The target is an HTH cro/C1-type domain-containing protein from Bacteroidota.

Target sequence: MKNDKAIKAFGQRVRDLRNSLLLSQEQLANSADIPLSQVGRIERGEVNVTISTIYALSKALNTPIDKLLPLVD

Starting nanobody, numbered sequentially like the target: QVQLVETGGGLVQPGGSLKLSCAASGSVSKFDFYGWYRQAPGKQRELVATMLSTNMIISEDSVKGRFTISRDNAKNTVYLQMNSLKPEDTAVYYCNALQFGPRIETYWGQGTQVTVSS

Predicted structure:
Amino acid sequence: MKNDKAIKAFGQRVRDLRNSLLLSQEQLANSADIPLSQVGRIERGEVNVTISTIYALSKALNTPIDKLLPLVD
Amino acid sequence: QVQLVETGGGLVQPGGSLKLSCAASGSVSKFDFYGWYRQAPGKQRELVATMLSTNMIISEDSVKGRFTISRDNAKNTVYLQMNSLKPEDTAVYYCNALQFGPRIETYWGQGTQVTVSS
């Protein structure tokens, strides 16, 4: 079962953090060891990411997981 | 209104040291994230060193072992200790700070020039 609102909010949060850190999608992809095309899909809310991907993004963005995950109703 | 002001830049010889300071002023709340970035002539601004409020640090590989980020919460100030400076470290150095709310609030200083000449 997918929560489309959460998936979209997470993608926007990742994009906002990446931009705030002045990182390109390629730099984030390399740091998180994720394909560049997948970073784009994640940010557009097209991927329901795995827990492993969330941990990788948390490290690459130097952001605690509780601040990486958005609040959704 | 939050203002970040960098100080401590200047001209230094290769192998020298500088300590940059970034003081937050105005209506200042606690930040979740602190960072130092630099921009050399003709290049994009790049990350140098960052620190979470929990003291987790990430540094760029070219400055590891030479640059140390630290902070003093009582003074609301973040520092960058730069040792063993090289000509390629010449840049304008910027500090930034973030608050992780429902929206990410981002603050930047105006920058301080560091020149390593020879």

All structures and effects described here come from computational predictions assessed at the binding interface, not from measurements.

## Mutant 1: L98Y

Changing L to Y at position 98, in the nanobody's CDR3, is predicted to be tolerated. The starting design has no reliable placement on the target, whereas Y98 is modelled against the target's helical residues L17 and S20. That contact brings no overall gain, so the starting design remains the baseline.

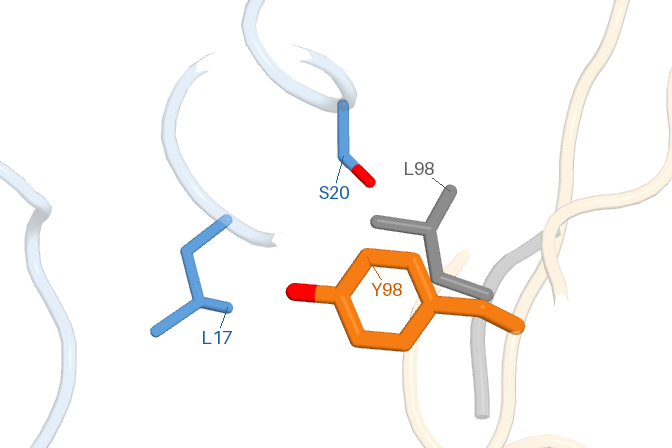
L98Y near target L17 and S20, with the old binder overlaid on the new pose, the old side chain gray, the new one orange and target residues blue. Dashes in these pictures mark polar contacts in a single prediction; some don't hold up in repeat predictions, and the text doesn't count them.

## Mutant 2: R103T

The mutation R to T at position 103, also in CDR3, has a neutral predicted effect. A long, positive side chain becomes short and uncharged, but neither version docks convincingly, leaving no contacts to compare. The baseline stays.

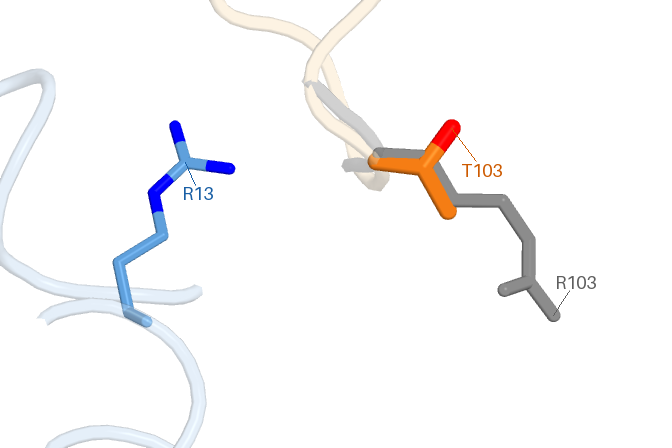
R103T beside target R13.

## Mutant 3: L52R

In CDR2, L to R at position 52 gives neither a predicted gain nor a loss. The binding geometry is as uncertain with the charged residue as with the hydrophobic one, and the mutation is set aside.

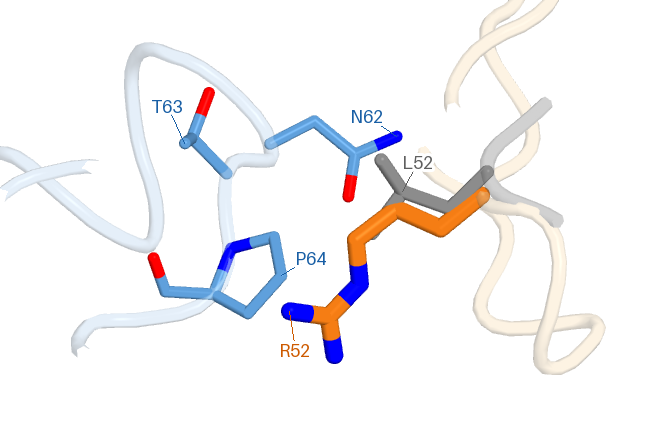
L52R with target N62, T63 and P64.

## Mutant 4: P102N

Replacing P with N at position 102 leaves predicted binding about the same. Removing proline should loosen the CDR3 backbone, but the nanobody still finds no definite position on the target. P102 stays in the baseline.

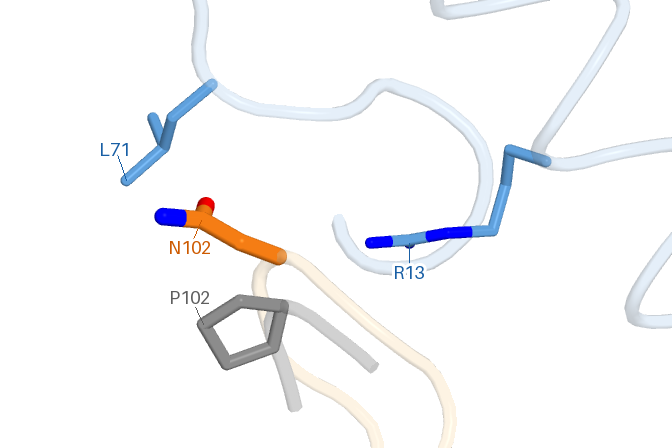
P102N near target R13 and L71.

## Mutant 5: F33Y

In CDR1, F to Y at position 33 is predicted to be tolerated, without benefit. The added hydroxyl could form a hydrogen bond, but the docking is too uncertain to identify a partner. The baseline keeps F33.

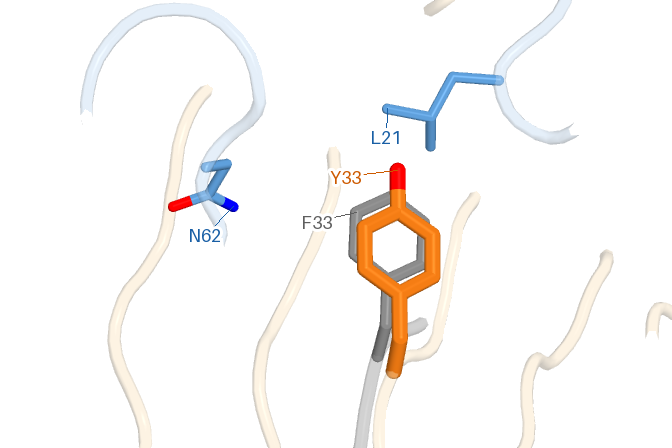
F33Y beside target L21 and N62.

## Mutant 6: F33I

With F to I at position 33, the predicted effect is again neutral, and the baseline holds. Trading the ring for a branched aliphatic group leaves the placement unresolved, so these ties say little about what the position prefers in a settled interface.

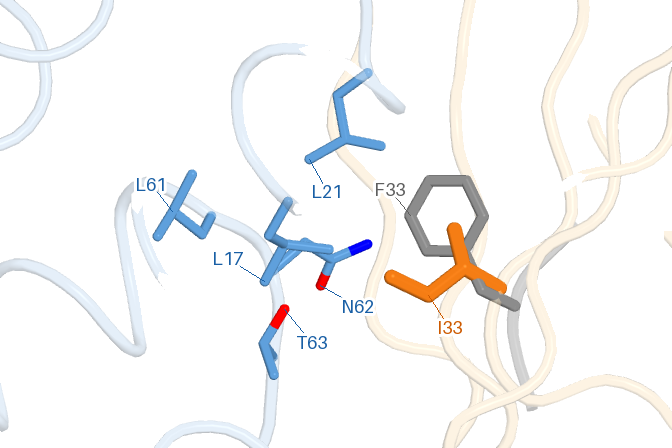
F33I among target L17, L21, L61, N62 and T63.

## Mutant 7: I104Y

The CDR3 mutation I to Y at position 104 is predicted to weaken binding and is dropped. Tyrosine is bulkier and more polar than isoleucine, but neither complex is modelled reliably enough for contacts to explain the loss.

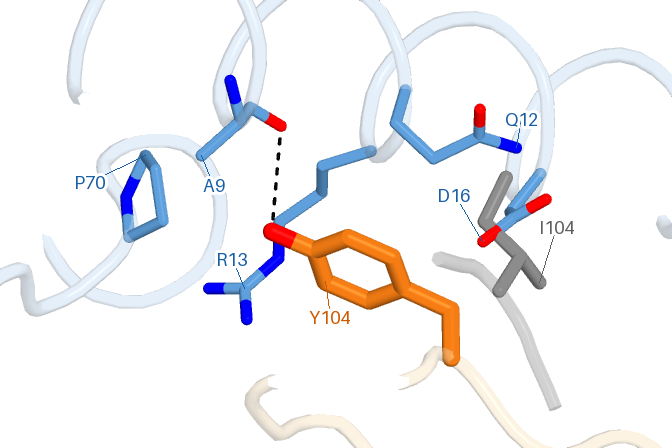
I104Y near target A9, Q12, R13, D16 and P70, with the old binder superimposed on the new pose.

## Mutant 8: L98I

Swapping L for I at position 98 makes little predicted difference. The side chain keeps its size and hydrophobicity, and the nanobody's placement stays uncertain. The baseline is still the starting design.

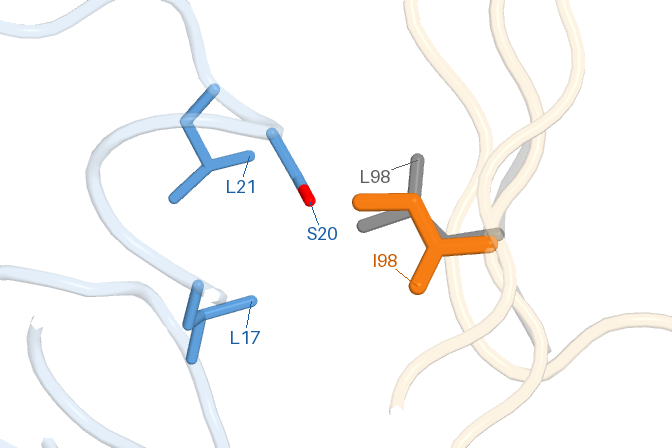
L98I beside target L17, S20 and L21.

## Mutant 9: P102R

The mutation P to R at position 102 is predicted to be advantageous and enters the baseline. The nanobody now has a credible docking position, although R102 only grazes target R13, too lightly to explain the gain. Since asparagine did not help here, removing proline seems insufficient, and arginine's reach or charge may matter.

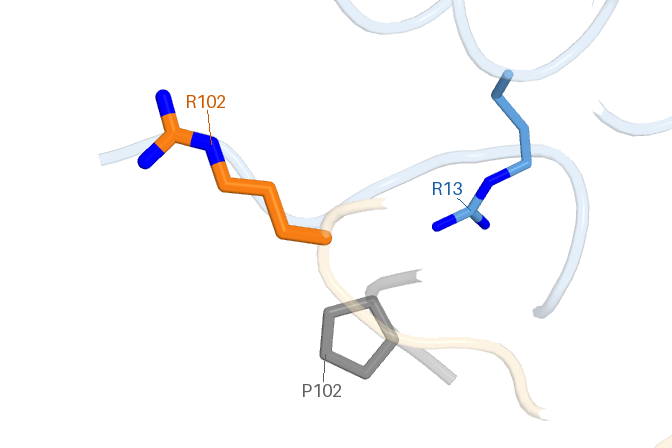
P102R next to target R13.

## Mutant 10: R103K

Changing R to K at position 103 produces a predicted loss. In the baseline, R103 rests against target Q12 and D16 and forms a salt bridge with D16. With lysine, the docking becomes unreliable again. Arginine's broad guanidinium group may support this arrangement in a way that charge alone cannot, and R103 is retained.

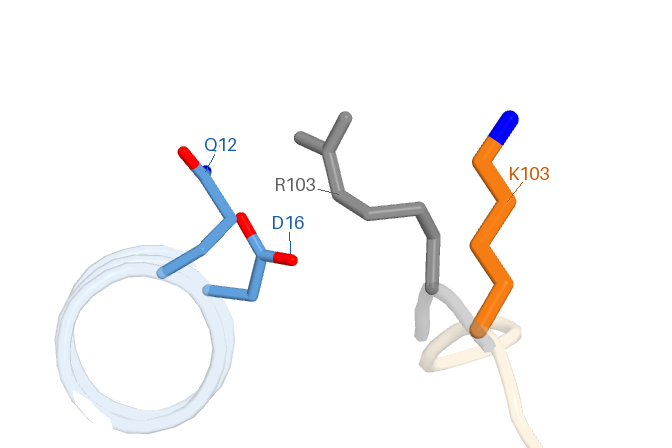
R103K with target Q12 and D16.

## Mutant 11: L52N

For L to N at position 52, the predicted effect is positive, and this mutant becomes the baseline. L52 lay against target T63 and P64. N52 keeps the P64 contact and hydrogen-bonds to both the backbone and side chain of N62, suggesting that a compact amide suits this polar loop.

Elsewhere, the nanobody's framework residue Y37 gains a hydrogen bond to the backbone of target L21. Binder F100 loses its packing against target R13, as does binder R103 against Q12 and D16, so the gain may partly reflect a shifted interface.

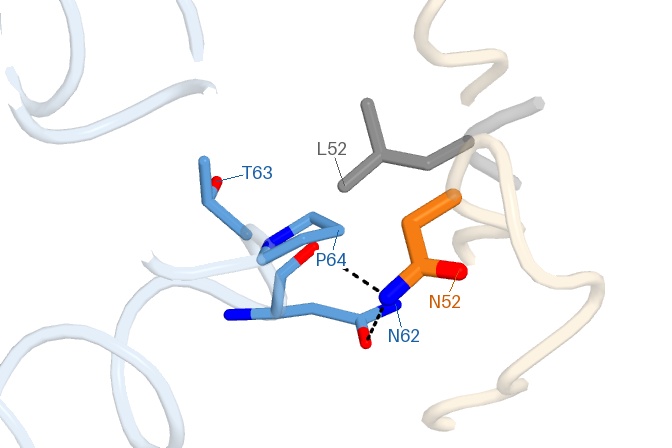
L52N beside target N62, T63 and P64.

## Mutant 12: F100L

In CDR3, F to L at position 100 is predicted to strengthen binding greatly and is carried forward. F100 touched target L17, T63 and K67, while L100 keeps only L17 and K67. Binder L98 now meets target L21, and binder M56 meets N62.

The nanobody's T50 and N52 lose hydrogen bonds to N62, although N52 keeps its bond to that residue's backbone, and N52 also leaves P64. The smaller leucine plausibly lets the surrounding surfaces fit together better, outweighing these losses.

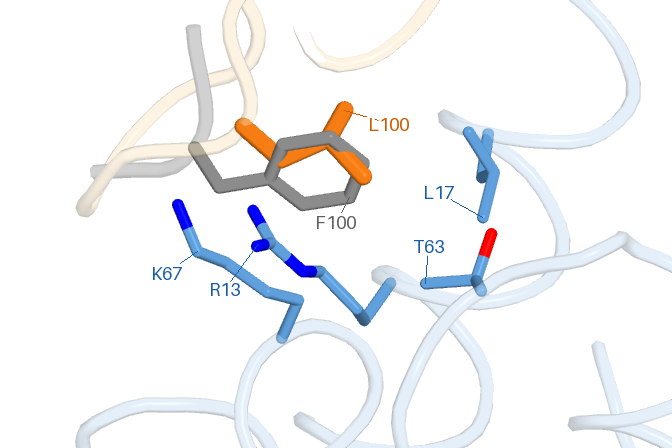
F100L among target R13, L17, T63 and K67.

## Mutant 13: G101S

The neighboring mutation, G to S at position 101, is predicted to be tolerated. Both residues hydrogen-bond to target R13 through their own backbone, which probably explains why the side chain matters little. Binder M56 loses contact with target N62 at no clear cost, and the baseline keeps glycine.

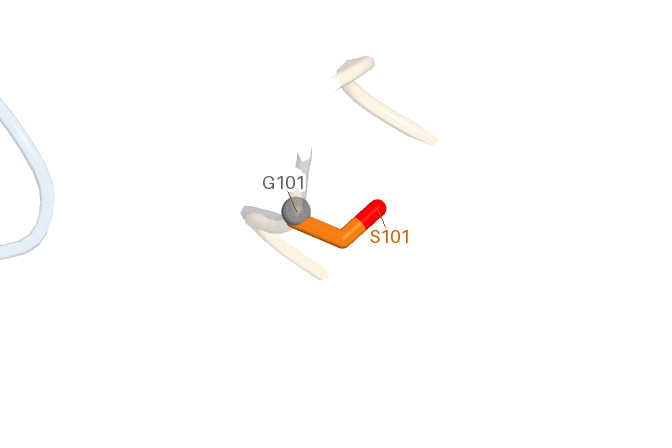
G101S, with no target residue close enough to be drawn.

## Mutant 14: M56V

Changing M to V at position 56, in CDR2, gives a poorer predicted binder. Both side chains lie against target N62, so the contacts do not explain the difference. Short, branched valine may fit less well than flexible methionine, which stays.

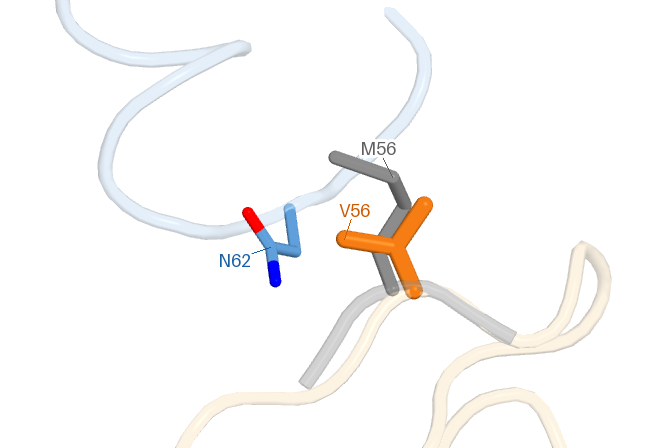
M56V against target N62.

## Mutant 15: R103E

The charge reversal R to E at position 103 has little predicted effect and is not adopted. In the current baseline, R103 merely brushes target R13, and E103 does the same. A position that was sensitive even to lysine now accepts an acid, probably because the earlier salt bridge to target D16 is no longer part of the interface.

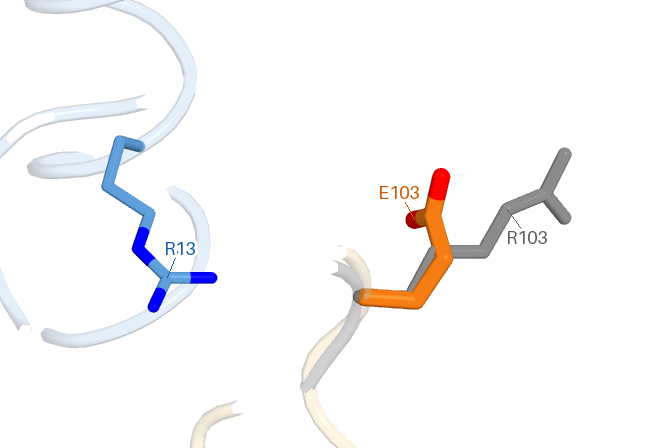
R103E near target R13.

## Mutant 16: L98K

The mutation L to K at position 98 is predicted to be severely damaging and is rejected. L98 sits against target S20 and L21. K98 stays against S20 and hydrogen-bonds to its backbone, but abandons L21. Binder Y37 also leaves L21, moving its hydrogen bond to the S20 backbone. Binder N52 and the backbone of M56 gain hydrogen bonds to target N62, while M56 loses its packing there.

The likely lesson is that new hydrogen bonds cannot compensate for uncovering L21 and putting a charge beside it. The tolerated tyrosine and isoleucine were both uncharged, though they were tested before the docking had settled.

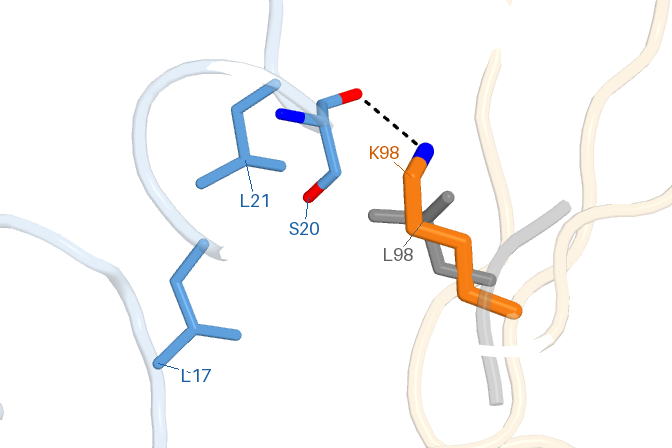
L98K beside target L17, S20 and L21.

## What the target favors

The best design is mutant 12, which combines P102R, L52N and F100L and is a far better predicted binder than the start, with a confidently modelled interface.

Final sequence: QVQLVETGGGLVQPGGSLKLSCAASGSVSKFDFYGWYRQAPGKQRELVATMNSTNMIISEDSVKGRFTISRDNAKNTVYLQMNSLKPEDTAVYYCNALQLGRRIETYWGQGTQVTVSS

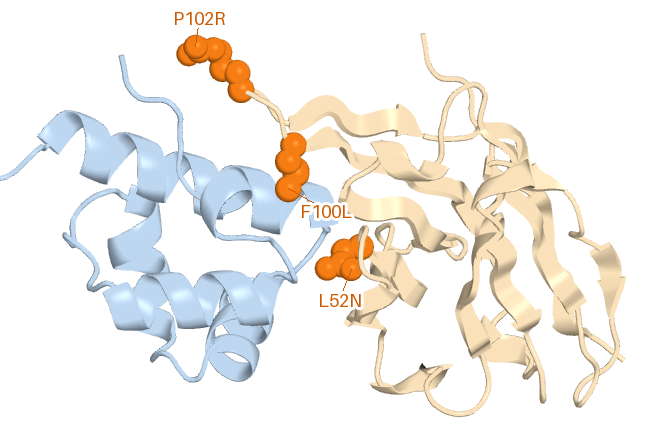
The final complex, with the target pale blue, the binder pale orange and side chains that differ from the start as orange spheres.

The predictions favor nonpolar cover for target L17, L21 and L22. The nanobody's L100 and I104 meet L17, its F33, Y37 and L98 meet L21, and its framework residues Y37, R45 and W108 lie against L22. Leucine is preferred to phenylalanine at position 100 and to lysine at 98.

At the target's N62 loop, the predictions favor a small polar residue at binder position 52, where asparagine bonds to the target backbone, and methionine over valine at 56. They also favor arginine at 102, which in the final model lies against target L71 and forms a salt bridge with D73. Binder D32 pairs with target K67, and binder E60 hydrogen-bonds to Q27, though neither was varied. Position 101 contributes through its backbone, while 103 appears permissive in this final arrangement.

The main things to avoid, on these predictions, are a positive charge at 98, aromatic bulk at 100 and, less certainly, tyrosine at 104. Above all, they argue against trading the packing around target L21 for extra hydrogen bonds.